Substitutions in a minibinder directed at a plastocyanin-like domain

The starting design was a 65-residue minibinder that laid one β-strand against a plastocyanin-like domain-containing protein from Janthinobacterium. All structures and binding effects described here were predictions, drawn from modelled interfaces rather than from experiment.

Target sequence: MALAIAQRKIADKPLTVRIKQHDTITLDWTTDEIVNIHLHGYDQLLTVKPGETNAMRINAAVQGRFPVSAHGYGAQAEGKGKQHKHHRETPLMYLEVLPR

Starting design: SEIIKLAKQMATGEVELYVKGNMFNLYLEYDDDGDEVAIELYAYTEEELLPVVRIHYAQYLARNQ

Predicted structure:
Amino acid sequence: MALAIAQRKIADKPLTVRIKQHDTITLDWTTDEIVNIHLHGYDQLLTVKPGETNAMRINAAVQGRFPVSAHGYGAQAEGKGKQHKHHRETPLMYLEVLPR
Amino acid sequence: SEIIKLAKQMATGEVELYVKGNMFNLYLEYDDDGDEVAIELYAYTEEELLPVVRIHYAQYLARNQ
């Protein structure tokens, strides 16, 4: 499944990708600027670089709804940024894993 | 409940156990690798939700240790 990050979003509002427990899915990420992303709950961390397709493979063992967040763009993605323990940011998308 | 006990060990924010659309749901706000996030864990029954929460808890401990 192809997911393109442009202007720090995939769509005007967060997309939800729905699968069932025990499904395997591959998310193929592209971006217009370097970004670090994290699929919470499945421990998937990935750096996505312009001009590359970076694959995120998920074996859906845990049922739930899990955000993919951006941890940093551009220089923050390439180096250390300060951690900000502020209000939760809007995620790029959600992975929803339904019980069978 | 054991579900709430495990959730509170992870939580940095709100914890809520509720029924939605014929499923038991745990809503959990927690710090995951320095990022404050909200997740939901699902099962058809509370008894089935406990092992789902336990799997997540084990992954949480492995990552945040």

The binder's third strand paired with the target backbone, Glu40 with target Arg65 and Tyr42 with target Gln63. Along this strand, Ile39 and Leu41 rested on target Phe66, while Tyr44, just beyond it, met target Pro99 and Arg100. At the other end, binder Asp32 and Asp35 gathered around target His40. Salt bridges joined binder Glu29 to target Arg88, and Arg63, on the binder's second helix, to target Asp43. Each design was compared with its parent, the best design up to that point.

The first design carried Glu36Asp, which was predicted to be neutral for binding. On the third strand, glutamate had only grazed target Arg88, whereas the shorter aspartate lay against it and formed a salt bridge. The added ion pair brought no evident benefit, and the parent was retained.

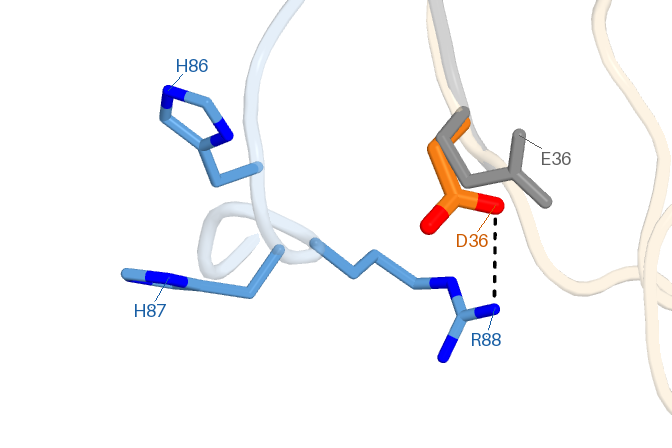
Glu36Asp near target His86, His87 and Arg88, with the old side chain gray, the new one orange and the target's residues blue. Each close-up shows one of several predicted models, with close polar atoms joined by dashes; the description keeps to bonds found in a majority of the models.

With Leu41His, predicted binding went down. Histidine still touched target Phe66, but the backbone pairing of neighbouring Tyr42 with target Gln63 gave way to a different hydrogen bond. A polar ring was probably a poorer partner than leucine for this hydrophobic spot.

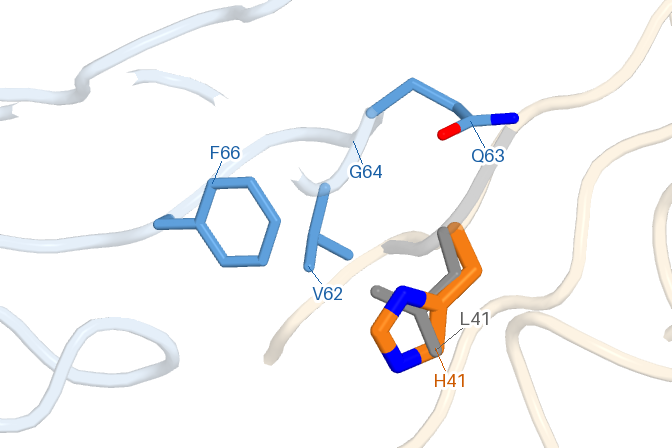
Leu41His with target Val62, Gln63, Gly64 and Phe66.

The Glu36Pro design's computed affinity increased. Proline nestled against target Lys85, His87 and Arg88, and binder Gly34 gained a backbone hydrogen bond to Lys85, although Asp35 lost its bond to target His71. Proline restricts the backbone and may have held the start of the third strand in a shape suited to this target loop. This design became the parent.

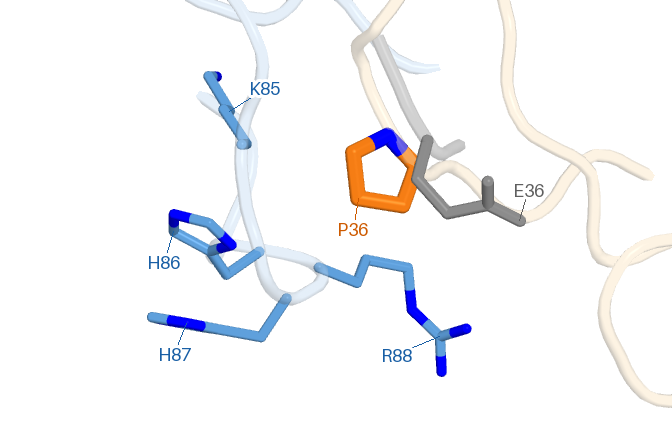
Glu36Pro beside the target loop from Lys85 to Arg88.

Carrying Arg63Lys, the binder outperformed its parent in predicted binding. Lysine preserved the helix's salt bridge to target Asp43 and lay against that residue, where arginine had leaned on target His38. Binder Asp33 also came to rest on target Lys82. The slimmer cation perhaps fitted better, and it was carried forward with Pro36.

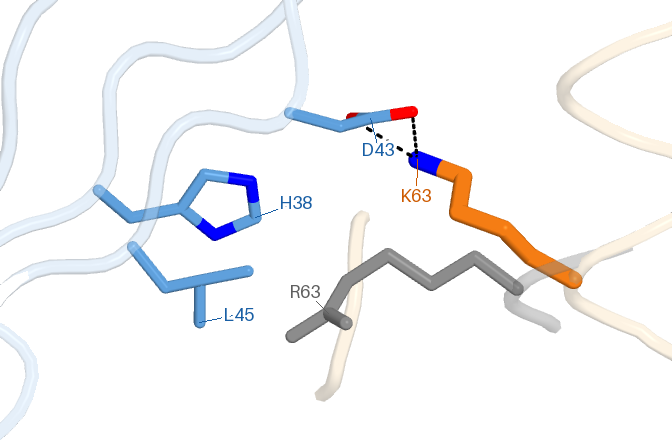
Arg63Lys with target His38, Asp43 and Leu45.

The modelled binding of a design combining Tyr27Glu, Asp32Leu and Pro36Asp fell far below the parent's. Leucine could not reproduce the hydrogen bond from Asp32 to target His40, and binder Asp35 lost its bonds to target His40 and Ser69. Asp36 touched only target Arg88, the Gly34 backbone bond disappeared, and Glu27 found no steady partner. The polar cluster had come apart, though no one substitution could be blamed.

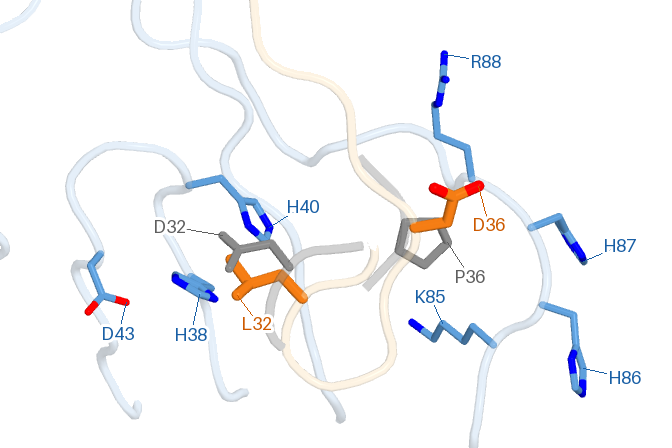
Asp32Leu and Pro36Asp with target His38, His40, Asp43 and Lys85 to Arg88.

Following Glu29Lys, the binder was predicted to bind more weakly. Reversing this charge on the second strand removed the salt bridge to target Arg88, and lysine made no lasting contact. Binder Asp33 and Gly34 also let go of target Lys82 and Lys85. A cation was plausibly unwelcome beside so basic a loop.

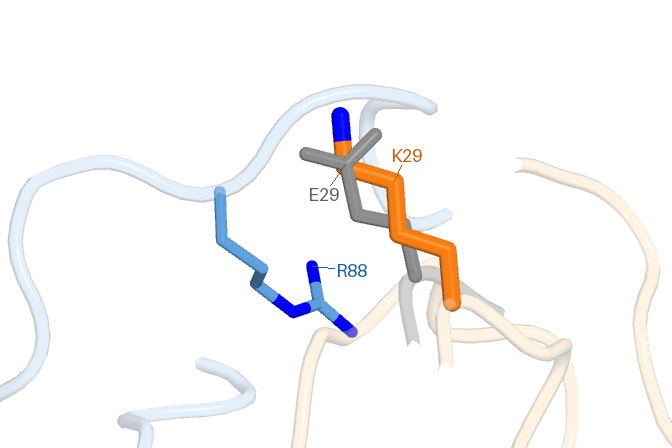
Glu29Lys and target Arg88.

Together, Met23Leu, Asp35Glu and Pro36Asp were computed to be neutral for binding. Leu23 took methionine's place on target Pro99, and Glu35 kept the hydrogen bonds to target His40 and Ser69. Contacts with target Lys82 and Lys85 were lost, but Asp36 formed a salt bridge with target Arg88, possibly in compensation. The parent stayed in place.

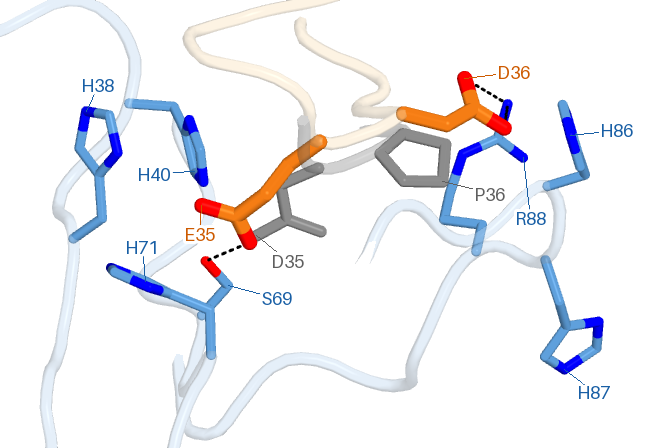
Asp35Glu and Pro36Asp with target His40, Ser69, His71 and Arg88.

For Asp32Glu, Asp33Asn and Glu40Phe, predicted binding was down. The longer Glu32 reached target His38 and Gly41 as well as His40, but binder Asp35 lost its bonds to target His40 and Ser69. Asn33 gave up the salt bridge to target Lys82, and Phe40 gave up that to target Arg65 while keeping the backbone pairing. The new contacts apparently did not repay these losses.

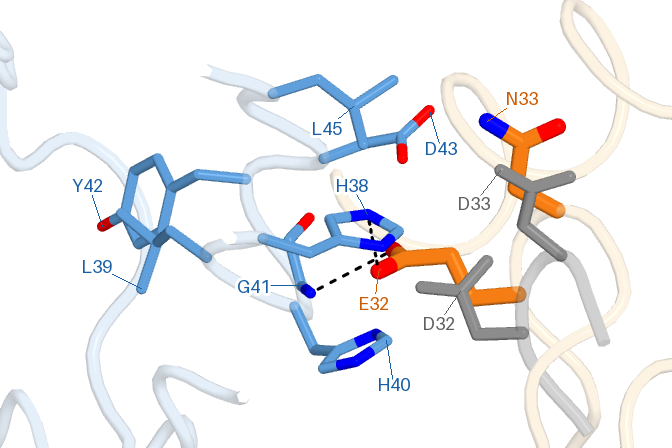
Asp32Glu and Asp33Asn with target His38, His40, Gly41 and Asp43.

The expected affinity of the design with Tyr30Phe, Leu41Phe and Tyr42Gln decreased. Phe41 remained on target Phe66, and position 30 had scarcely touched the target to begin with. Gln42 retained the strand pairing but lost tyrosine's hydrogen bond to target Glu96 and its packing against Gln63, Glu96 and Pro99. Removal of that ring was a likely cause, though it was not tested alone.

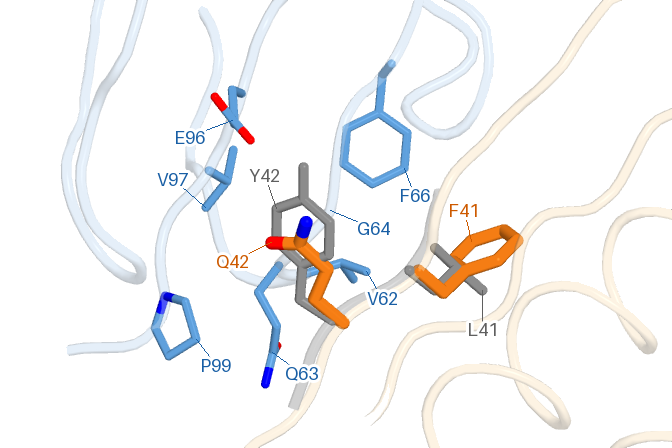
Tyr42Gln and Leu41Phe with target Gln63, Gly64, Phe66, Glu96 and Pro99.

A binder bearing Glu29Val, Asp35Ile and Tyr44Trp underperformed the parent in predicted binding. Neither aliphatic residue held a steady contact, so the salt bridges to target Arg88 and Lys85 vanished, along with Asp35's hydrogen bonds to target His40 and Ser69. Trp44 covered target Pro99 and Arg100 but lacked tyrosine's bond to the Pro99 backbone. All three substitutions had removed polar links.

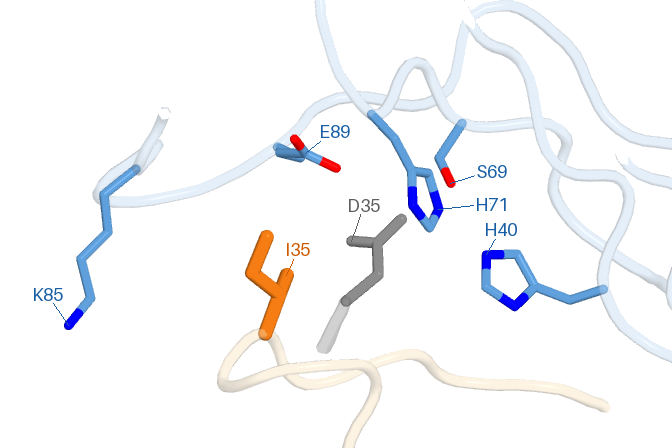
Asp35Ile with target His40, Ser69, His71 and Lys85.

The Tyr27Arg design's modelled binding paralleled the parent's. Tyrosine had merely brushed target Arg88 from the second strand, and arginine placed a like charge near it, while binder Asp33 eased away from target Lys82. The position seemed peripheral enough to tolerate this, and the substitution was not kept.

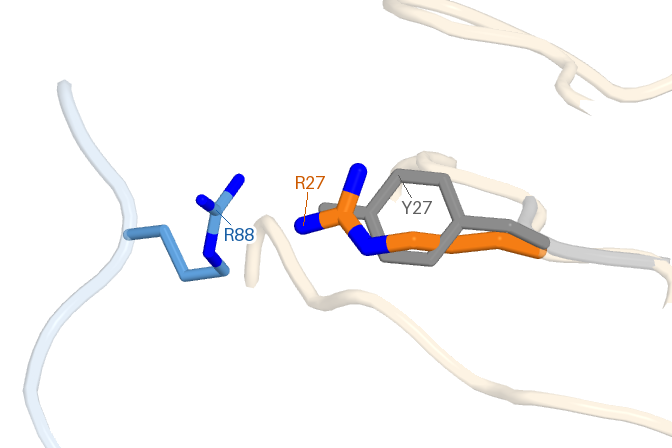
Tyr27Arg and target Arg88.

After Asp32Ser, the binder was expected to bind much more weakly. Serine still touched and hydrogen-bonded to target His40, and it even removed a like-charge approach to target Asp43. The contacts therefore did not explain the loss. A carboxylate may have been a better partner for the histidine than a neutral hydroxyl.

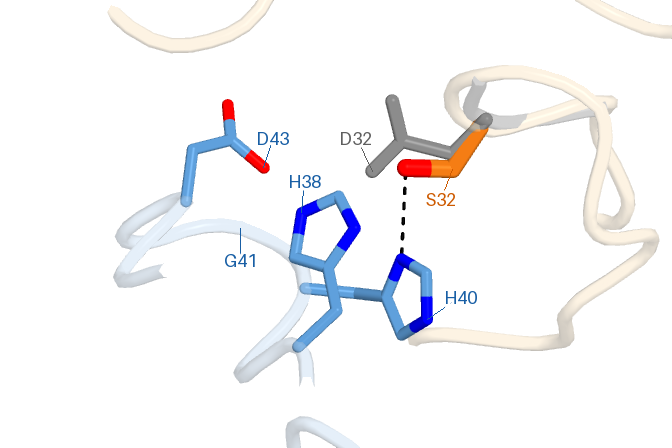
Asp32Ser with target His38, His40, Gly41 and Asp43.

The combination of Ile39Leu, Glu40Met and Ala43Glu was predicted to be strongly destabilizing for binding. No reliable bound arrangement emerged, so new contacts could not be read. All three lay on the pairing strand, where Ile39 had covered target Phe66 and Pro67, Glu40 had formed a salt bridge with target Arg65, and Ala43 had skimmed target Pro99.

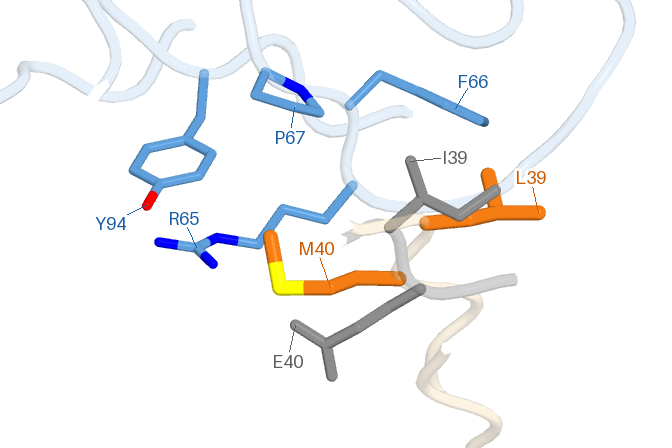
Glu40Met and Ile39Leu, laid onto the parent's pose, with target Arg65, Phe66, Pro67 and Tyr94.

With Met23Lys, Ala38Lys and Tyr44Gln, computed binding was sharply down. Lys23 and Gln44 still reached target Pro99, but glutamine no longer lay on target Arg100 and bonded to its backbone instead. Lys38 lost alanine's contact with target Arg88, and the salt bridge from binder Glu29 to that arginine broke. Added positive charge near a basic surface may have contributed.

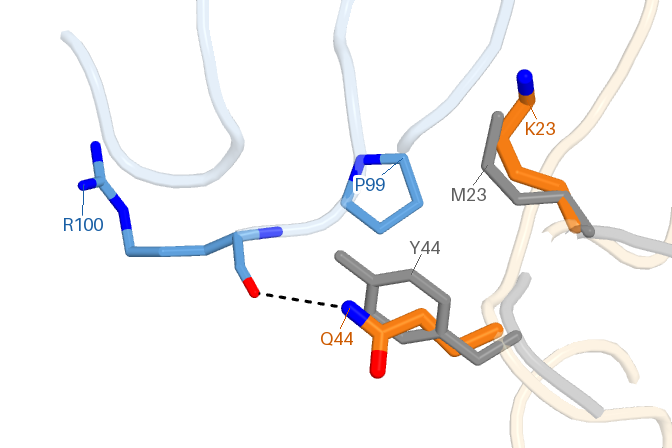
Tyr44Gln and Met23Lys with target Pro99 and Arg100.

The Gly34Ser design's predicted affinity was maintained. Serine preserved this loop residue's backbone hydrogen bond to target Lys85 and added a contact with target His84. There was evidently room for a small side chain, but with no advantage, glycine stayed.

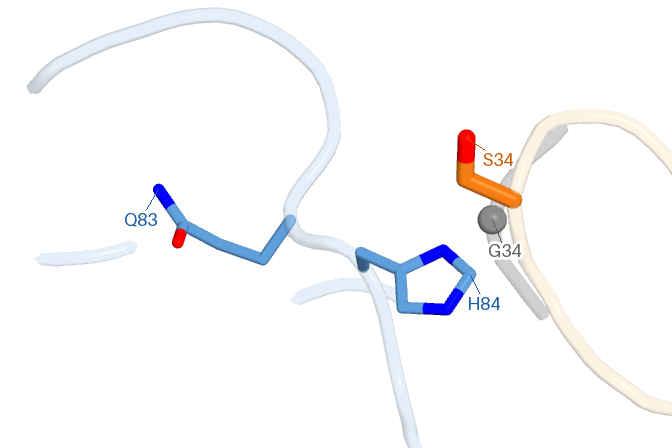
Gly34Ser with target Gln83 and His84.

Carrying Asp32Leu, Glu40Tyr and Lys63Glu, the binder fell short of its parent in modelled binding. Leu32 touched target His40 without a hydrogen bond, and Tyr40 lay on target Arg65 without a salt bridge. Glu63 bonded to the backbone of target Asp43 but set one acid beside another. Each substitution had cost a polar interaction, and their shares could not be separated.

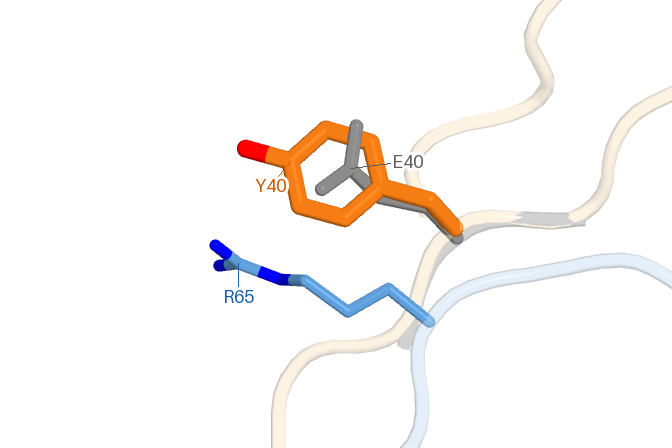
Glu40Tyr and target Arg65.

The predicted binding of the design with Asp35Glu, Tyr44Phe and Lys63Leu was far poorer than the parent's. Its position on the target could not be assigned with confidence. Phenylalanine lacked the hydroxyl for bonding to target Pro99, and leucine lacked the charge for pairing with target Asp43. Since Glu35 had been tolerated in another combination, these two were the likelier causes.

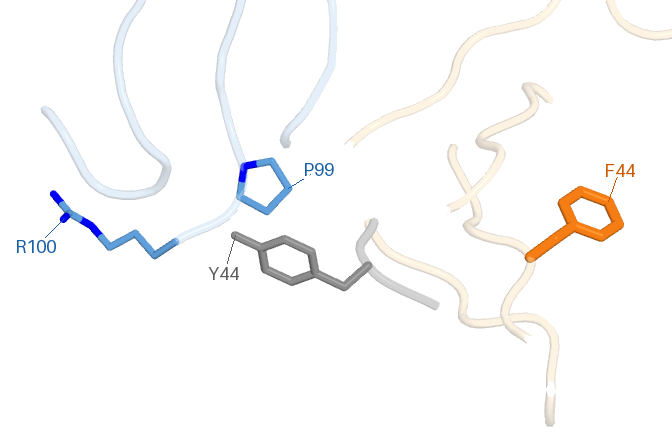
Tyr44Phe, laid onto the parent's pose, with target Pro99 and Arg100.

Following Met23Leu, Asp31Glu and His56Ile, the binder was predicted to bind more strongly. Leu23 stayed on target Pro99, while Glu31 reached from the second strand to hydrogen-bond with target His84, where aspartate had made no steady contact. On the helix, Ile56 settled against target Gly41, which histidine had only grazed, and neighbouring Ile55 met target Val62. The gain could not be assigned to one substitution, and all three passed into the new parent.

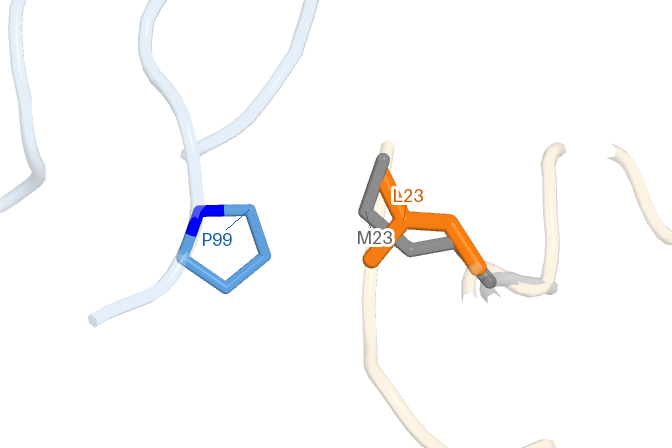
Met23Leu and target Pro99.

Glu29Leu was computed to be neutral for binding and was not adopted. Leucine exchanged the salt bridge with target Arg88 for packing against the same residue, plausibly along its aliphatic stem. The earlier loss with lysine thus seemed to reflect more than a missing ion pair.

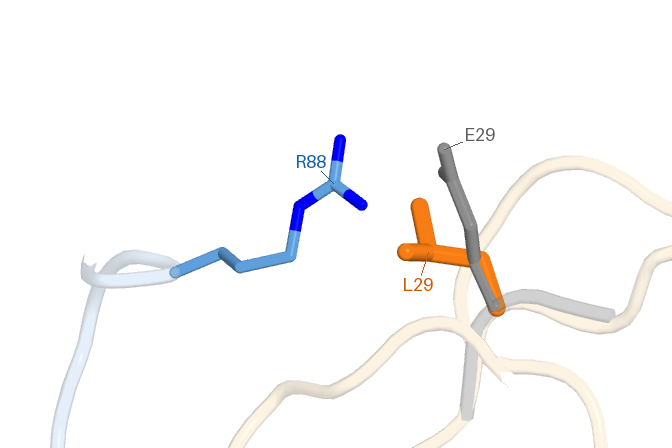
Glu29Leu and target Arg88.

The best design overall carried Met23Leu, Asp31Glu, Glu36Pro, His56Ile and Arg63Lys. It was predicted to bind far better than the starting design, through a confidently modelled interface.

Final design: SEIIKLAKQMATGEVELYVKGNLFNLYLEYEDDGDPVAIELYAYTEEELLPVVRIIYAQYLAKNQ

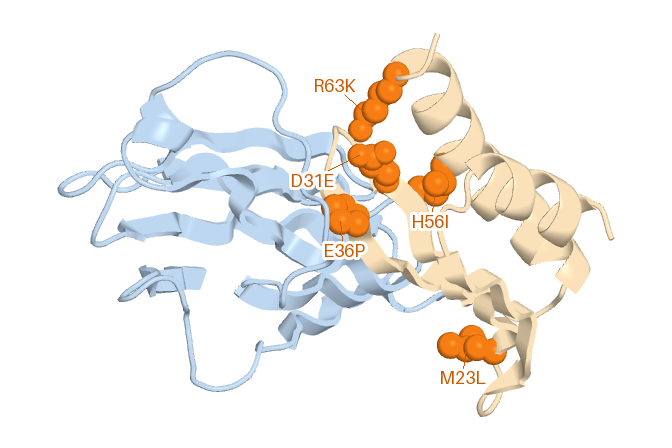
The final complex, with the target pale blue, the binder pale orange and the side chains that differ from the start as orange spheres.

The predictions favored a binder that paired its third strand with target Gln63 and Arg65 and supported that pairing with suitable side chains: aliphatic residues at 39 and 41 over target Phe66, glutamate at 40 facing target Arg65, and tyrosines at 42 and 44, offering both rings and hydroxyls to the stretch from target Glu96 to Arg100. Of these, only Leu41 was tested alone. Around target His40, they favored aspartate specifically at binder position 32 and an acid at 35, followed by proline at 36 against the basic loop. Lysine at 63 suited target Asp43, while Glu31 and Ile56, gained in combination, extended the interface to target His84 and Gly41.

Binder positions 27 and 34 tolerated the substitutions tried, and 29 accepted leucine as readily as glutamate. The predictions disfavored lysine at 29, histidine at 41, any tested replacement of Asp32, and combinations that stripped away several hydrogen bonds or salt bridges at once.